Researcher: The target is a sensor histidine kinase from Oceanospirillaceae.

Target sequence: MTGLQHLDIEALEELRDVMEDEFDCLIETFITDADKKLVALKAAIEANDPSEIGKVSHSFKGSCSNIGAPYLSDLCKISEDKGRNEDTTDIDVLYEQIKDEYHQVKNLLSEQLSQ

Starting minibinder: DIEELEKRLERIKKLFKAFFAFAESKLDILTDGDGGGSPDEIEEYIERAARIYEKFRKKIEELEKKLIKLKKEKKKHEKHR

Modeller: All structures and effects on binding here are a model's predictions, with nothing measured in an assay.

Researcher: The first step changes the binder's R to H at position 8, F to N at 19 and I to Y at 52. What happens?

Modeller: It ranks about the same, so the starting design remains the baseline. N19 hydrogen-bonds to target N66, and Y52 reaches beyond target M19 to E22 and L26. However, H8 loses the salt bridges to target E14 and D17, so gains and losses may cancel.

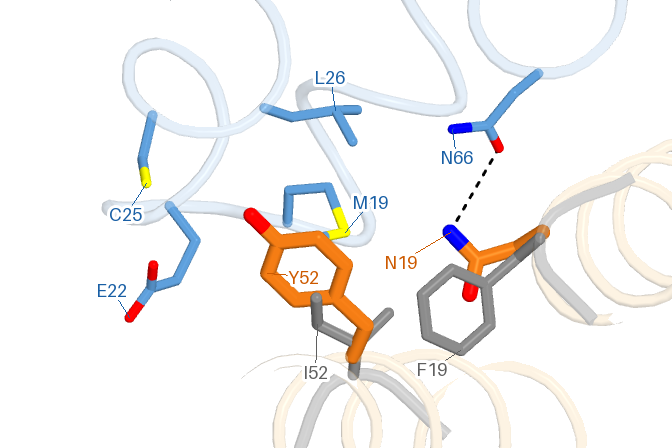
I to Y at 52 and F to N at 19, with old side chains gray, new ones orange, and target M19, E22, L26 and N66 blue. Dashes in these pictures mark polar contacts in a single prediction; only those that persist from model to model count as bonds in the text.

Researcher: What about I to R at position 52?

Modeller: It is predicted to bind far more tightly and becomes the baseline. Isoleucine only touched target M19. In a shifted pose, arginine lies against target V18 and M19, hydrogen-bonds to the M19 backbone and forms salt bridges with D21 and E22. Its long stem and charged tip seem to suit a hydrophobic patch bordered by acids.

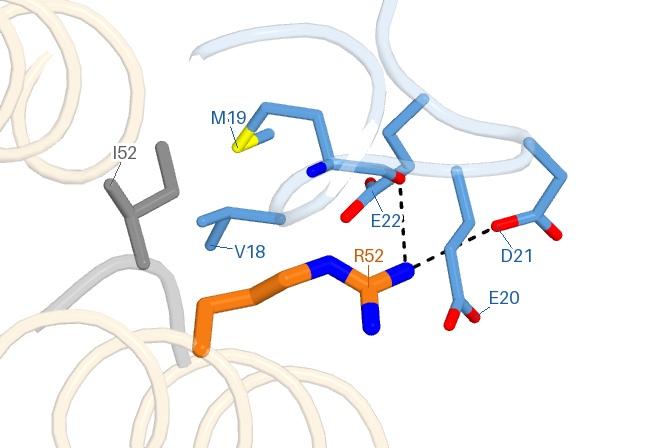
I to R at 52, with target V18 through E22.

Researcher: And L to I at position 15 with R to K at 52?

Modeller: That ranks far lower and is dropped. Binder L15 touched target A11, E14 and L15, while R52 held the patch around target M19. The variant cannot be placed reliably, so no new contacts explain the result.

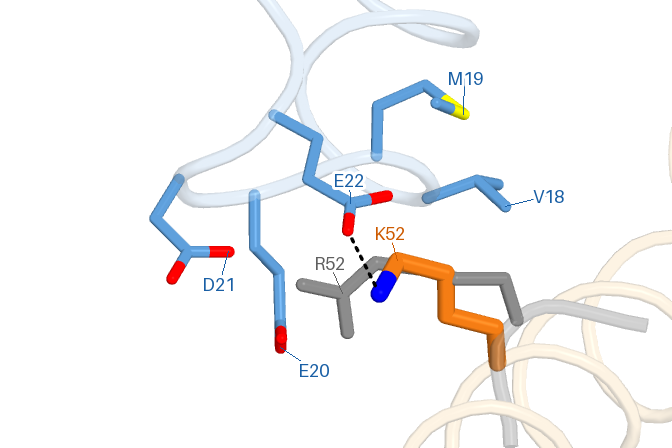
R to K at 52, beside target V18 through E22.

Researcher: How about L to Q at position 15, K to E at 17 and R to A at 52?

Modeller: The predicted effect is negative, and the baseline stands. Q15 trades hydrophobic packing for a hydrogen bond to the backbone of target A11, E17 loses target N66, and A52 retains only target M19. The pose shifts, and any of these losses could contribute.

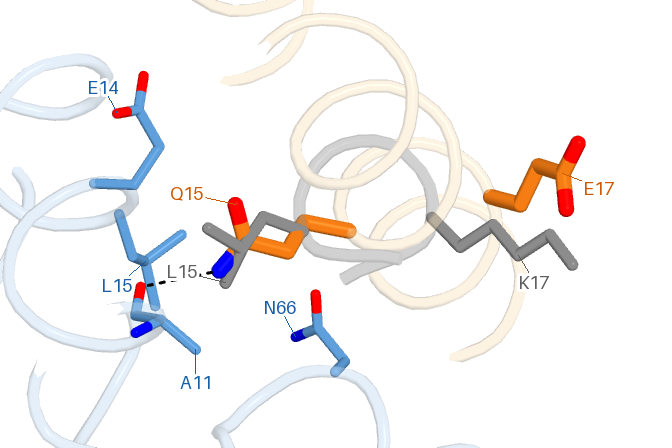
L to Q at 15 and K to E at 17, with target A11, E14, L15 and N66.

Researcher: What does F to W at position 22 do?

Modeller: It ranks lower, so F22 stays. Phenylalanine sat among target M19, E22, C25, L26 and T29. Tryptophan keeps target L26 but moves to G62, S63 and N66, hydrogen-bonding to S63. The larger ring may force the accompanying shift in pose, which breaks binder R11's salt bridge to target D8.

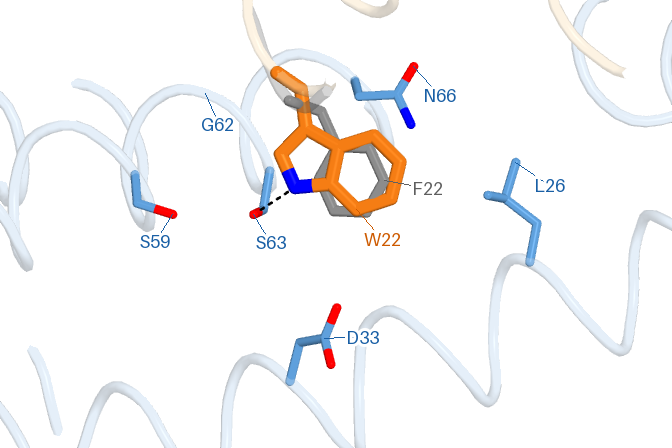
F to W at 22, with the old binder laid onto the new pose, near target L26, G62, S63 and N66.

Researcher: And R to E at position 52?

Modeller: This design is predicted to bind more weakly and is set aside. Glutamate keeps only the contact with target M19, and the pose moves. A negative charge cannot pair with target D21 and E22 and probably repels them.

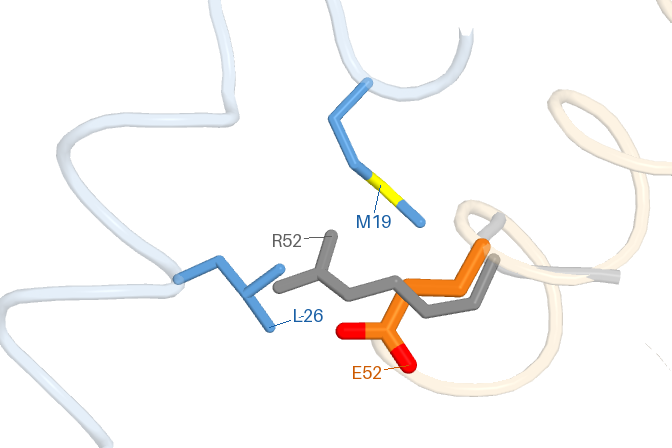
R to E at 52, with the old binder laid onto the new pose, near target M19 and L26.

Researcher: The next step pairs S to R at position 25 with R to K at 52.

Modeller: The ranking is essentially unchanged, and neither is kept. On the first helix, S25 only grazed target T29, whereas R25 forms a salt bridge with target D33. K52 still pairs with target E22 but loses D21 and the backbone hydrogen bond, perhaps offsetting that gain.

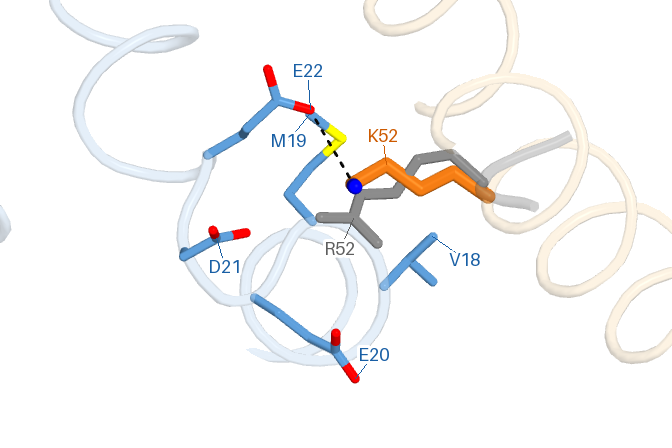
R to K at 52, with target V18 through E22.

Researcher: What about F to W at position 56?

Modeller: The predicted effect is strongly negative, so F56 stays. This second-helix phenylalanine rests against target V18. Tryptophan may be too bulky, but there is no dependable pose to confirm that.

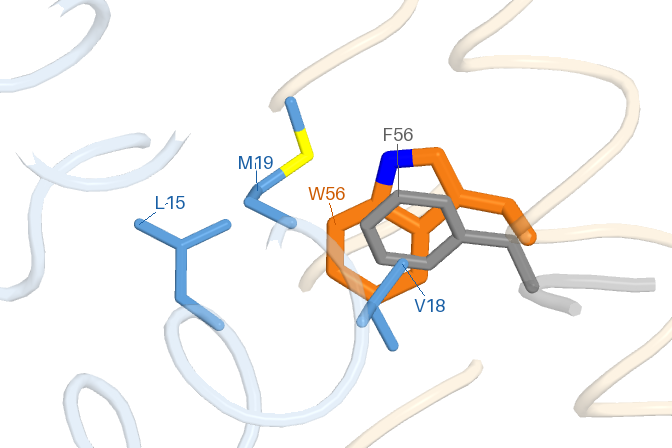
F to W at 56, near target L15, V18 and M19.

Researcher: And K to N at position 14 with S to R at 25?

Modeller: The pair ranks higher and becomes the baseline. N14 keeps lysine's hydrogen bond to target S65 and packs against both S65 and N66. R25 reaches target T29 and D33, this time with R52 intact. Binder Y45 and R48 also gain polar contacts with target E22 and D21, respectively. Neither substitution can take sole credit.

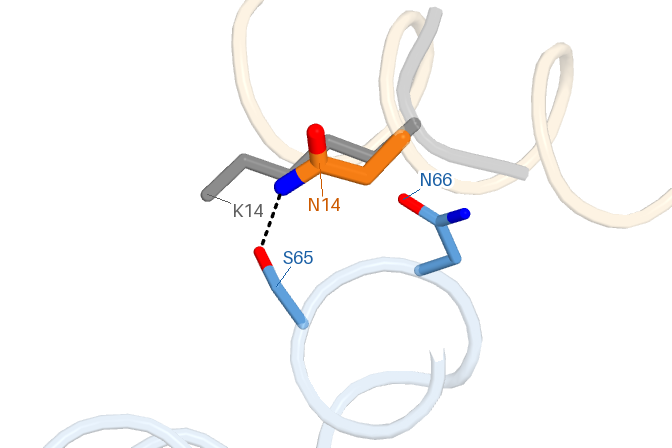
K to N at 14, with target S65 and N66.

Researcher: Next come R to I at position 11, K to Q at 17 and F to W at 22.

Modeller: The predicted effect is neutral, leaving the baseline in place. I11 loses the salt bridges to target D8 and E10, and Q17 only brushes target N66. W22 adds contact with target T29 and a hydrogen bond to E22, which may compensate.

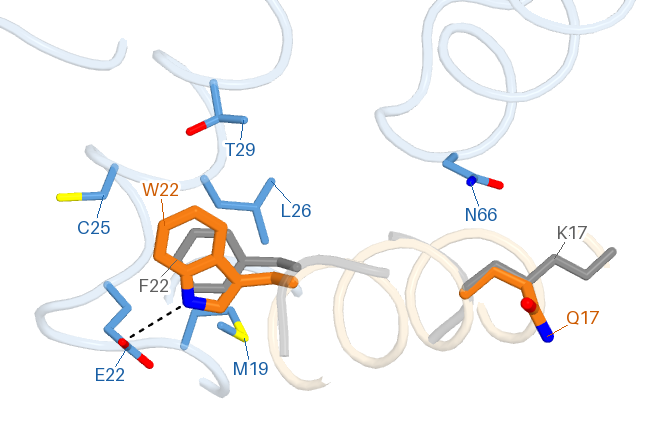
F to W at 22 and K to Q at 17, with target M19, E22, L26, T29 and N66.

Researcher: What of R to H at position 8, E to Q at 10 and A to L at 18?

Modeller: The design is predicted to bind more tightly, and all three carry forward. H8 replaces a salt bridge to target E14 with a hydrogen bond and packing, while binder R11 picks up that acid. L18 extends alanine's contact with target N66 to I67, plausibly burying more surface. Binder position 10 makes no lasting contact either way. Their separate contributions are unknown.

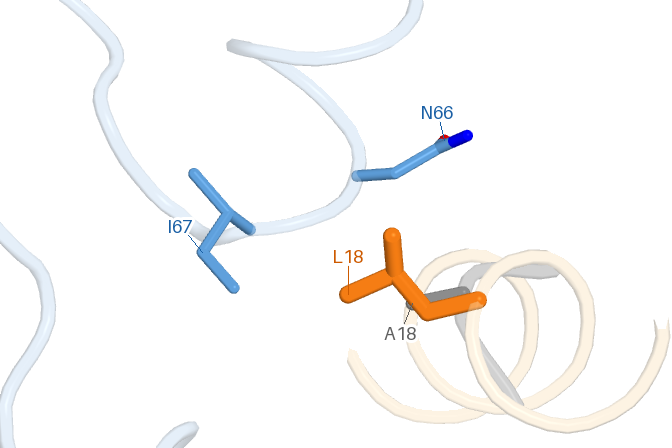
A to L at 18, with target N66 and I67.

Researcher: Then R to M at position 11, F to W at 22 and K to E at 69?

Modeller: That ranks far lower and is discarded. M11 touches target A11 and G68 but cannot replace arginine's salt bridges to D8, E10 and E14, a likely cost. W22 again adds target T29 and a hydrogen bond to E22, while binder position 69 stays out of the interface.

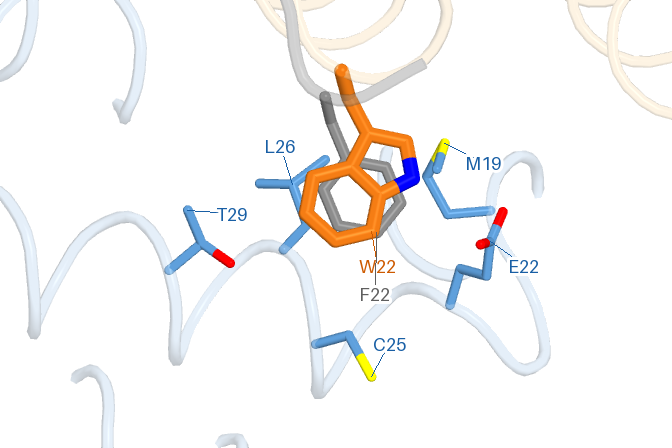
F to W at 22, among target M19, E22, C25, L26 and T29.

Researcher: And just R to M at position 11 with F to W at 22?

Modeller: It too is predicted to bind far more weakly than the baseline, which stays. The drop therefore does not require E69. M11 touches only target A11, and W22's added contact with target T29 apparently cannot make up for the missing salt bridges.

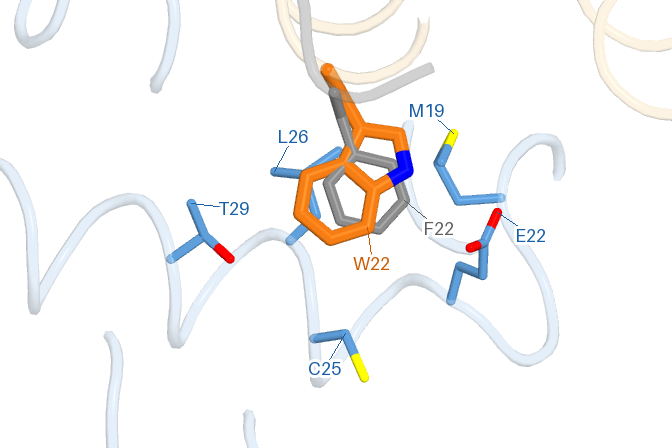
F to W at 22, beside target M19, E22, C25, L26 and T29.

Researcher: What about F to W at position 22, G to S at 35 and K to I at 65?

Modeller: The predicted effect is negative, so none is kept. Binder positions 35, in the loop, and 65, on the second helix, have no stable target contact before or after. W22 reaches target T29, but R52 loses its packing against target E22 and K55 its salt bridge to target E20, which may matter more.

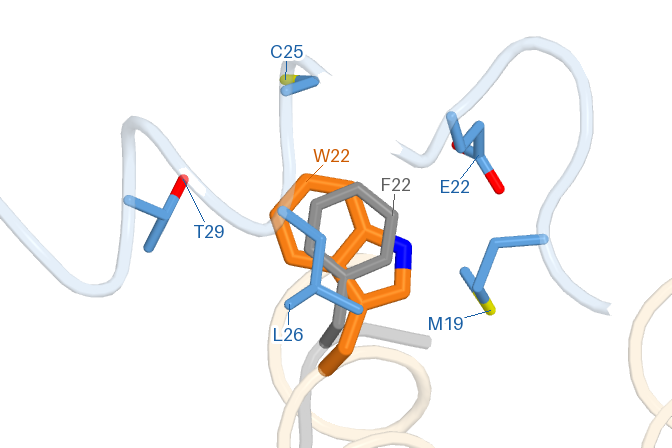
F to W at 22, with target M19, E22, C25, L26 and T29.

Researcher: And R to K at position 25 with F to I at 56?

Modeller: This step ranks far lower, and the baseline holds. K25 still pairs with target D33 and I56 still touches target V18, so the local contacts explain little. Elsewhere, binder R11 loses target E14 and binder L15 loses target A11, possibly reflecting a poorer fit.

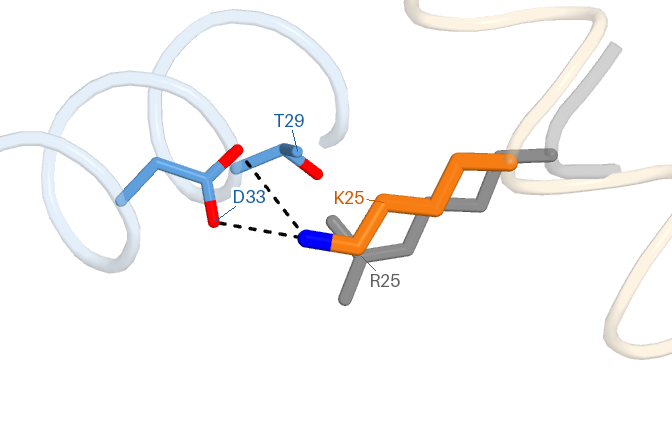
R to K at 25, with target T29 and D33.

Researcher: What does K to Q at position 13 do?

Modeller: Predicted binding stays about level, and K13 remains. Neither side chain engages the target from this first-helix position, which probably explains the indifference.

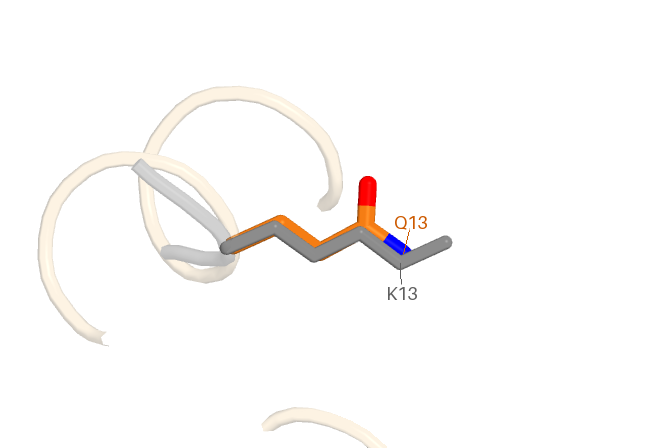
K to Q at 13, with no target residue close enough to draw.

Researcher: How about F to W at position 22, G to S at 35 and Y to F at 45?

Modeller: It ranks alongside the baseline and is not adopted. W22 adds target T29, and S35 remains uninvolved. Lacking the hydroxyl, F45 loses the hydrogen bond to target E22, and binder K26 and R48 each lose a salt bridge. The contacts do not explain why this is tolerated.

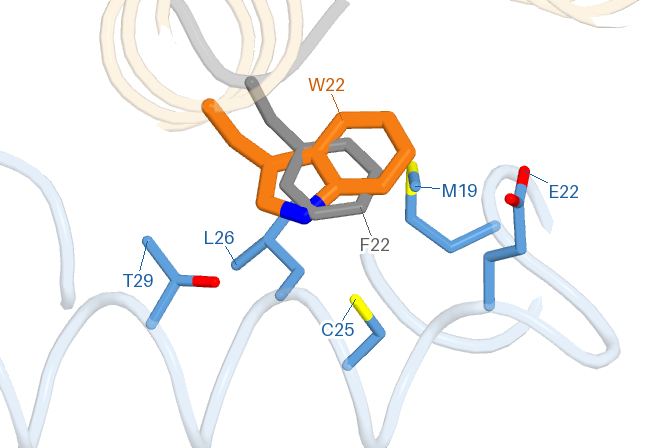
F to W at 22, near target M19, E22, C25, L26 and T29.

Researcher: And R to L at position 11, K to R at 26 and R to K at 52?

Modeller: The predicted effect is strongly negative, so these are dropped. R26 preserves the salt bridge to target E22. L11 touches target D8 and A11 but forms no charge pairs, and K52 loses target D21 and the backbone hydrogen bonds to V18 and M19. Losing either arginine could contribute.

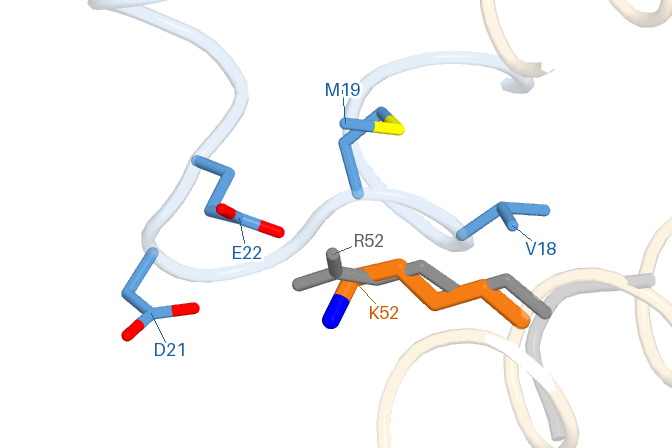
R to K at 52, with target V18, M19, D21 and E22.

Researcher: Which design is best overall?

Modeller: The baseline carrying H8, Q10, N14, L18, R25 and R52. It ranks far higher than the start, with a confidently predicted interface.

Final sequence: DIEELEKHLQRIKNLFKLFFAFAERKLDILTDGDGGGSPDEIEEYIERAARRYEKFRKKIEELEKKLIKLKKEKKKHEKHR

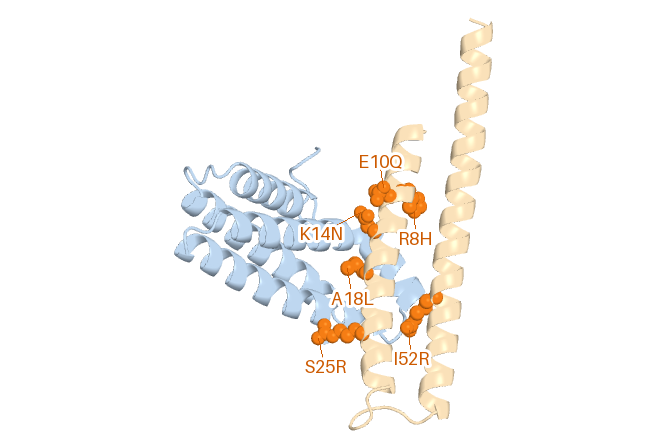
The final complex, with the target pale blue, the binder pale orange and side chains that differ from the start as orange spheres.

Researcher: What does this target want from a binder?

Modeller: The predictions favor positive side chains around a hydrophobic center. The clearest case is arginine at binder position 52, which reaches target D21, E22 and the nearby backbone, supported by binder K26, Y45, R48 and K55. Binder R11 pairs with target D8, E10 and E14, and binder R25 with target D33, though their evidence comes from combined substitutions.

For packing, they favor leucines at binder positions 15 and 18 and phenylalanines at 22 and 56, covering target L15, I67, M19, L26 and V18. The polar H8 and N14 of the binder meet target E14 and N66.

They argue against an acid at binder position 52 and tryptophan at 56. Tryptophan at 22 never appears in a design that beats its baseline, and combinations that replace R11 or R52 at best break even.